Student: Here is a nanobody designed against the RNA-binding protein KhpA.

Target: MKQLLETIAKSLVDCPDEVQVSEVTGEQSIILELKVAPEDMGKVIGKQGRIAKAIRTVIKAAAVKENKRVVVEII

Starting binder: EVQLVESGGGLVQPGRSLTLSCAASGFTISNAILGWYRQAPGKQRELVAAIIGEYAGYADSVKGRFTISRDNAKNSIYLQMNSLRPEDTALYYCAAFSSKSDPDYWGQGTQVTVSS

How does it sit?

Tutor: It lies across the target's helices. The binder's CDR1 puts Ile33 against target Leu12, while CDR2 sets Ile52 against target Ile8 and Val58. CDR3 reaches target Leu12, Lys47 and Ile51, and the framework meets target Arg50, Lys53 and Thr57. Numbering is sequential along each chain, with no antibody scheme. All structures and binding effects here are a prediction model's presumably reasonable guesses, not measurements.

Student: The first step mutates the binder's CDR3 with F97L. What happens?

Tutor: The modelled interaction gets much stronger, and this becomes the incumbent, the design that further mutations build on. Phe97 rests on target Ile51, whereas leucine meets both Arg50 and Ile51. Binder Ser98 gains a backbone hydrogen bond to target Lys47, Ser99 reaches target Lys43, and Ile52 adds target Ile55. Binder Arg45 also stops crowding the similarly charged target Arg50. The smaller side chain probably lets the whole binder settle better.

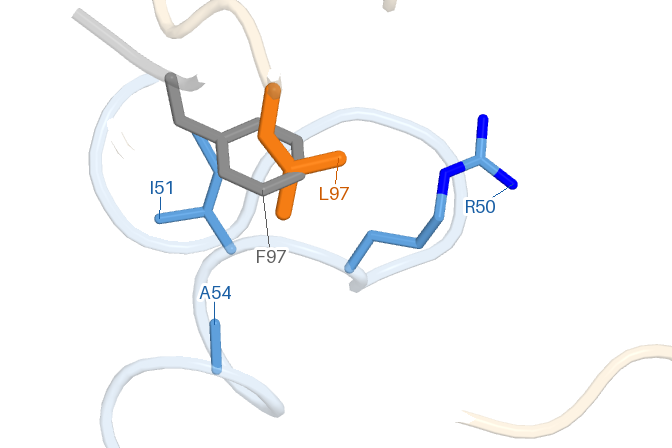
F97L beside target Arg50, Ile51 and Ala54, with the old side chain gray, the new one orange and target residues blue. In every panel, a dashed line is a polar contact in that particular model; the text follows the consensus of the predictions, so the two can differ.

Student: What about L97F with S99A?

Tutor: That pair is predicted to be very harmful. Phenylalanine still meets target Arg50 and Ile51, but position 99 gives up target Lys43 and only grazes Ser11. Despite some new contacts elsewhere, binder Ser98, Lys100 and Asp102 all lose their backbone hydrogen bonds to target Lys47, suggesting that CDR3 has shifted.

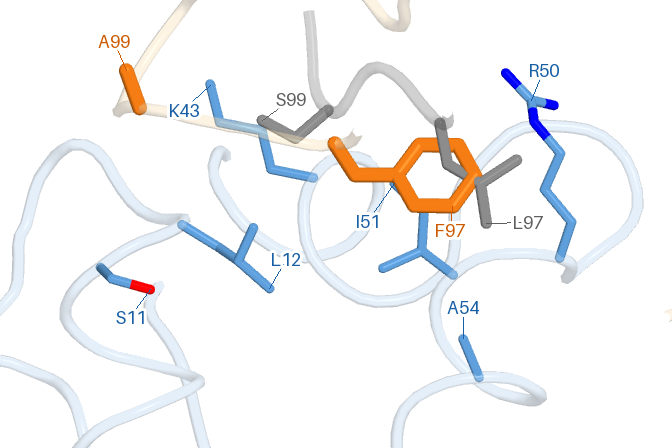
L97F and S99A with target Ser11, Lys43, Arg50 and Ile51.

Student: And Y55R in CDR2, together with L97T?

Tutor: The modelled interaction gets much weaker. Arginine keeps tyrosine's contact with target Leu4, but the short, polar threonine retains only target Ile51, losing Arg50. CDR3 also loses target Lys43 and part of its bonding to Lys47. Either mutation could be responsible.

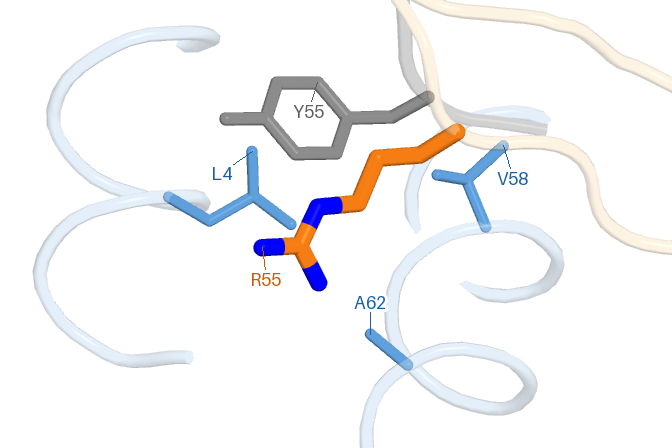
Y55R near target Leu4, Val58 and Ala62.

Student: How does S99D fare alone?

Tutor: It is predicted to do considerable harm. Serine lies against target Lys43, while aspartate finds no stable partner, and binder Ser98 and Lys100 let go of target Lys47. A nearby lysine does not guarantee a salt bridge; perhaps this spot is too snug for a charged group that needs water around it.

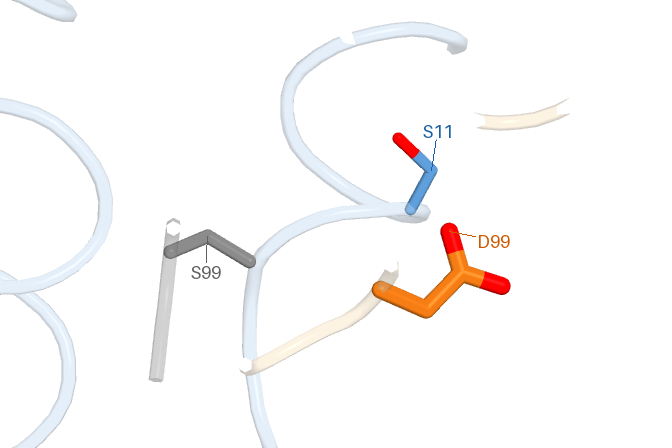
S99D near target Ser11, with the old binder laid onto the new pose.

Student: Suppose we combine Y55F and D102E.

Tutor: They are predicted to be harmless but bring no gain, so the incumbent stays. Phenylalanine covers target Leu4 without tyrosine's hydroxyl. In CDR3, position 102 bonds to target Lys47 through its backbone, which glutamate supplies just as aspartate does.

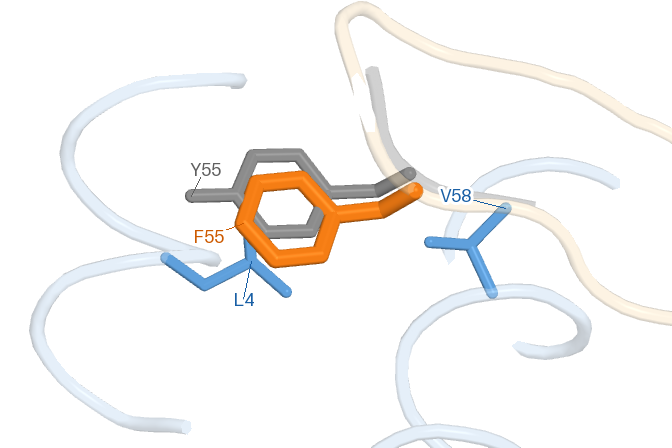
Y55F beside target Leu4 and Val58.

Student: What does I52E do in CDR2?

Tutor: It greatly weakens the modelled interaction. Isoleucine nestles among target Ile8, Ile55 and Val58, and with glutamate the binder cannot be placed reliably. The likely cause is the cost of burying a charge in that hydrophobic patch.

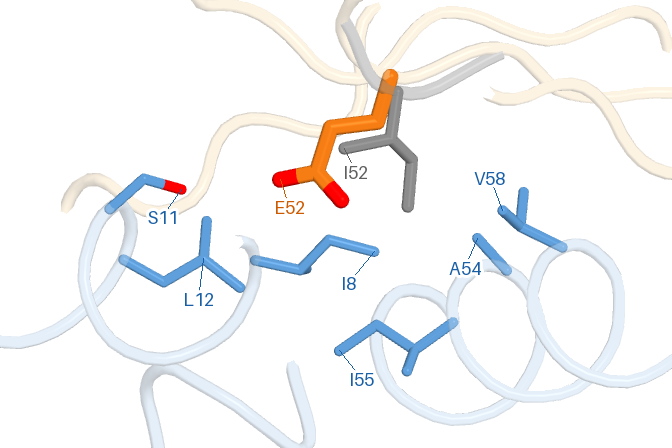
I52E laid onto the earlier design's pose, among target Ile8, Ile55 and Val58.

Student: Back in CDR3, what about K100F with D102P?

Tutor: This step is predicted to be harmful. Both positions lose their backbone bonds to target Lys47, as does binder Ser98, and neither new residue makes a lasting contact. Proline restricts the backbone and could distort the loop, though its effect cannot be separated from phenylalanine's.

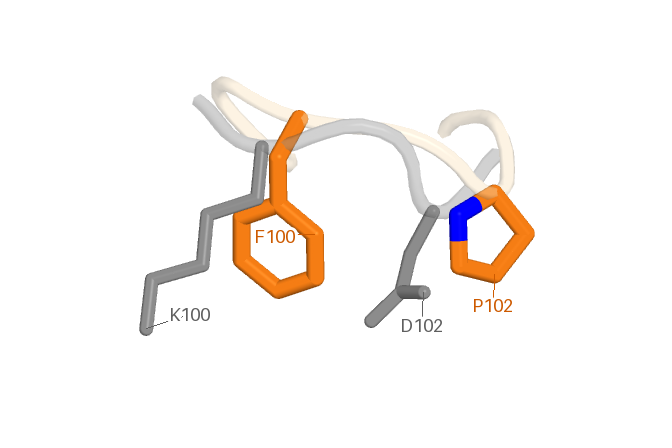
K100F and D102P, with no target residue close enough to draw.

Student: And A56P in CDR2, paired with S99A?

Tutor: The pair is predicted to be helpful, and both join Leu97 in the new incumbent. Pro56 only brushes target Val58 and Ala61, as alanine does. Ala99 keeps target Lys43 and adds Leu12, a suitable partner for a methyl group. Proline may also stiffen CDR2, so neither mutation gets sole credit.

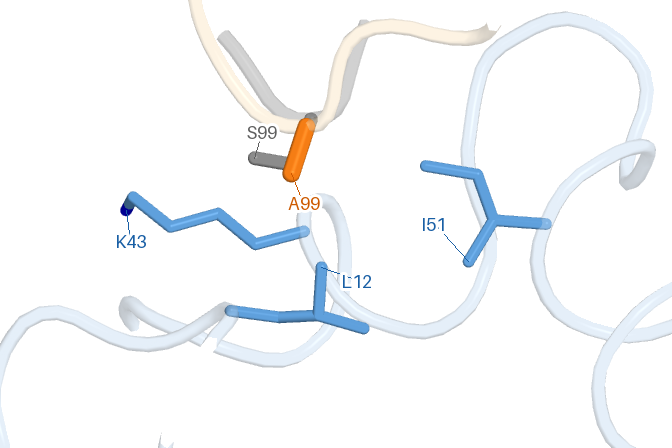
S99A beside target Leu12, Lys43 and Ile51.

Student: What if L97F is now made alone?

Tutor: The modelled interaction becomes far weaker. Either side chain touches target Arg50 and Ile51, but with phenylalanine, binder Ser98 and Lys100 lose their bonds to target Lys47. This supports the idea that the bulky ring displaces the neighboring backbone.

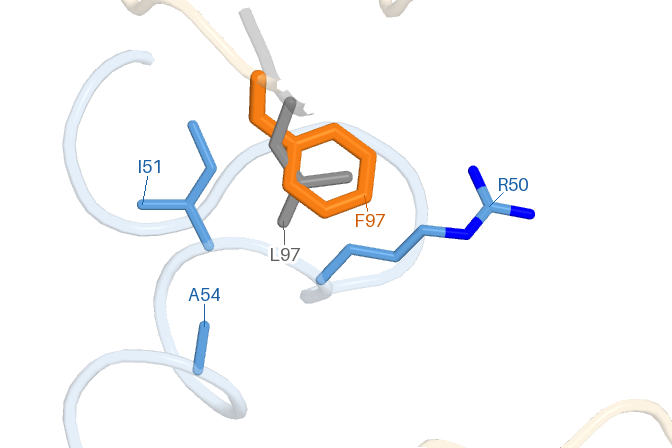
L97F against target Arg50, Ile51 and Ala54.

Student: How about I52M and P56H, both in CDR2?

Tutor: Together they are predicted to be very harmful. No trustworthy pose emerges to compare with the incumbent's hold on target Ile8, Ile55 and Val58. Methionine is hydrophobic but lacks isoleucine's branched shape, and histidine is larger than proline, so either might spoil the fit.

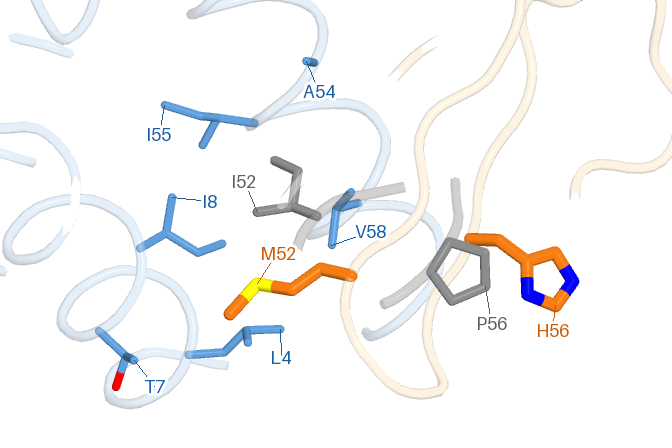
I52M and P56H with target Leu4, Ile8, Ile55 and Val58.

Student: What comes of S98D in CDR3?

Tutor: The modelled interaction gets weaker. Serine's backbone bond to target Lys47 disappears, along with that of binder Lys100, and aspartate merely skims target Ile51. Apparently a side chain can matter by shaping the loop, even when the backbone makes the bond.

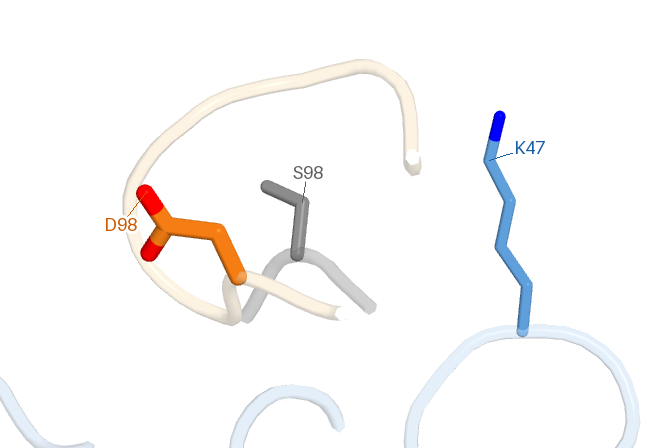
S98D beside target Lys47.

Student: And N31G in CDR1?

Tutor: It is predicted to be harmless, and the incumbent stays. Neither asparagine nor glycine steadily touches the target, which probably explains the indifference.

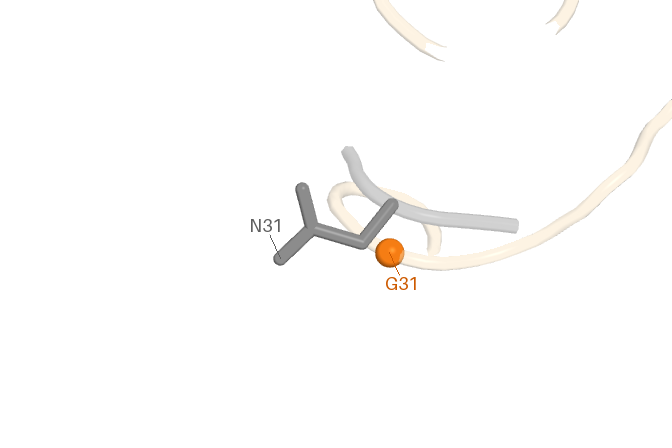
N31G, with no target residue near enough to show.

Student: Take G57P in CDR2 with A99V.

Tutor: The predicted harm is large. In the incumbent, Gly57 lightly touches target Thr57, Val58 and Ala61, and Ala99 fits against target Leu12 and Lys43. The variant has no dependable placement. Proline may forbid a backbone shape that glycine allows, or valine may be too big.

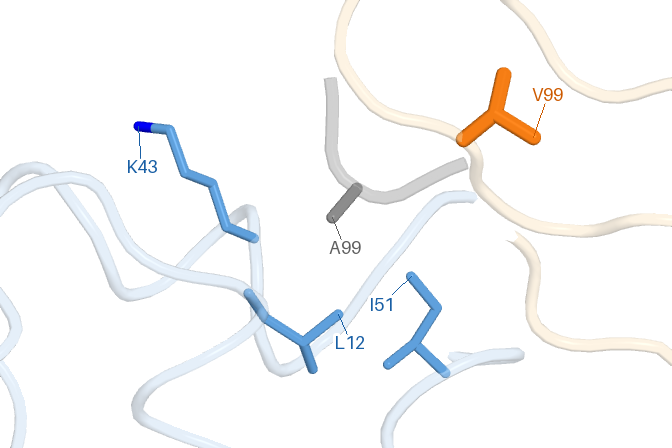
A99V laid onto the earlier design's pose, beside target Leu12, Lys43 and Ile51.

Student: What about D102G?

Tutor: The modelled interaction is about as strong as before, and the mutation is not kept. Glycine preserves the backbone bond to target Lys47, so aspartate's side chain seems dispensable.

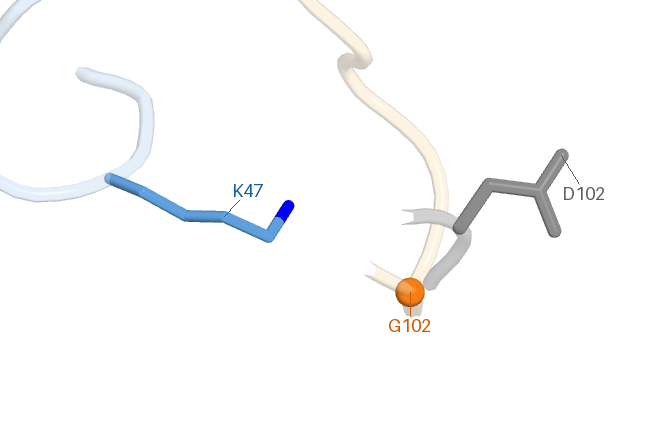
D102G near target Lys47.

Student: How does S98P turn out?

Tutor: It is predicted to be highly harmful. Proline makes only glancing contact with target Ile51. Binder positions 98, 100 and 102 all lose their bonds to target Lys47, and Ala99 leaves target Lys43. Proline has no amide hydrogen and limits backbone angles, either of which could undo this arrangement.

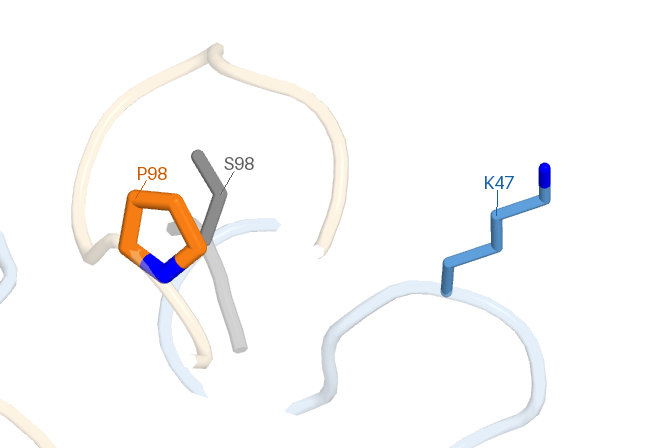
S98P beside target Lys47.

Student: And Y58R, at the end of CDR2?

Tutor: That weakens the modelled interaction. Both side chains scarcely reach target Thr57, but in the variant, binder Leu47 loses its contact with that threonine, and binder Arg45 comes near the positive target Arg50. The cost may therefore come from a shift in how the framework sits.

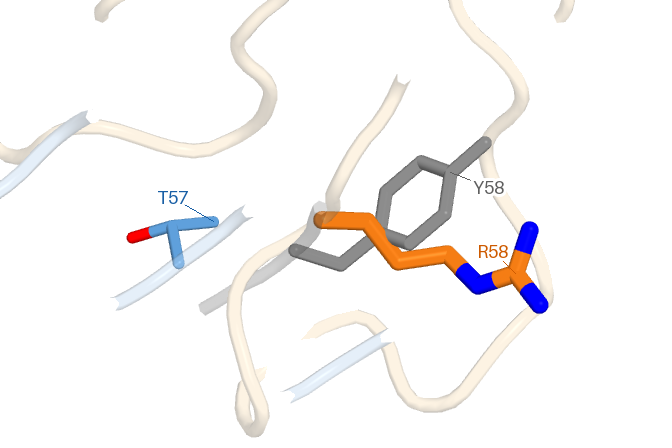
Y58R near target Thr57.

Student: What happens with S30R in CDR1 plus D102G?

Tutor: The combination is predicted to be harmless, without displacing the incumbent. Position 30 has no consistent target contact as serine or arginine, and Gly102 again keeps the backbone bond to target Lys47.

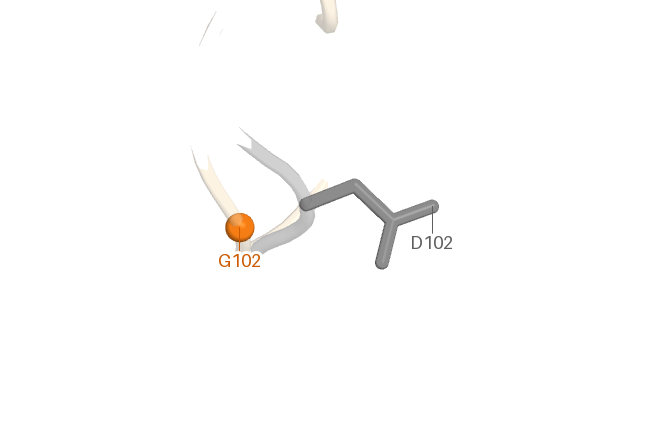
D102G, with no target residue within drawing distance.

Student: And N31G together with S98D?

Tutor: This step is predicted to be harmful. Position 31 stays off the interface, while Asp98 only grazes target Ile51, and binder positions 98 and 100 lose their bonds to target Lys47. The two single mutations point to S98D as the cause.

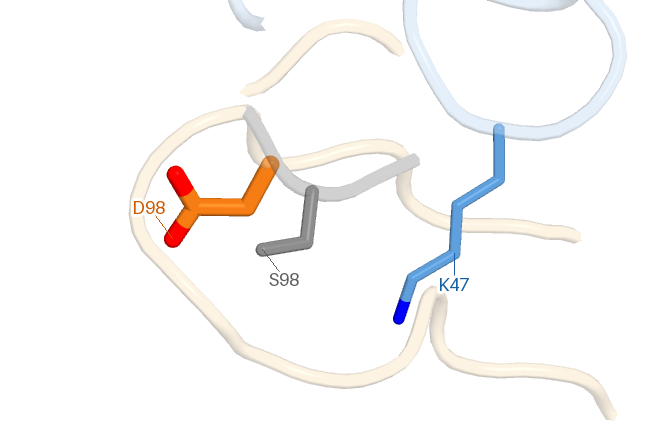
S98D shown with target Lys47.

Student: Which design is best overall?

Tutor: The incumbent carrying F97L, A56P and S99A. Its modelled interaction is much stronger than the starting design's, though confidence in the interface is only moderate.

Final binder: EVQLVESGGGLVQPGRSLTLSCAASGFTISNAILGWYRQAPGKQRELVAAIIGEYPGYADSVKGRFTISRDNAKNSIYLQMNSLRPEDTALYYCAALSAKSDPDYWGQGTQVTVSS

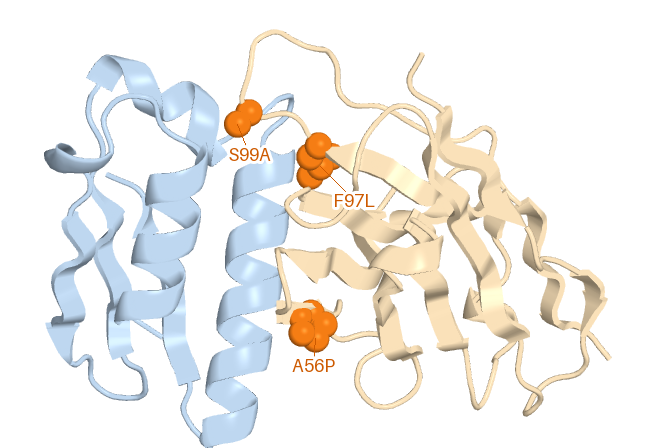
The whole final complex, with the target pale blue, the binder pale orange and the side chains changed by F97L, A56P and S99A as orange spheres.

Student: So what does this target want from a binder?

Tutor: The predictions favor closely fitting hydrophobic side chains on its helices: binder Ile52 against target Ile8, Ile55 and Val58, and Leu97 against target Arg50 and Ile51. They favor a small, uncharged residue at binder position 99, with alanine doing best when accompanied by Pro56. They also favor Ser98, in a CDR3 whose backbone at 98, 100 and 102 can bond to Lys47 in the target's loop.

Around that core, binder Asp60, Lys100 and Asp104 form modelled salt bridges with target Lys60, Asp14 and Arg50, respectively, though no step isolates their value. Binder positions 30 and 31 tolerate the changes tried, 55 accepts phenylalanine, and 102 accepts glutamate or glycine. The predictions argue against acidic residues at binder positions 52, 98 and 99, phenylalanine at 97, proline at 98 and arginine at 58.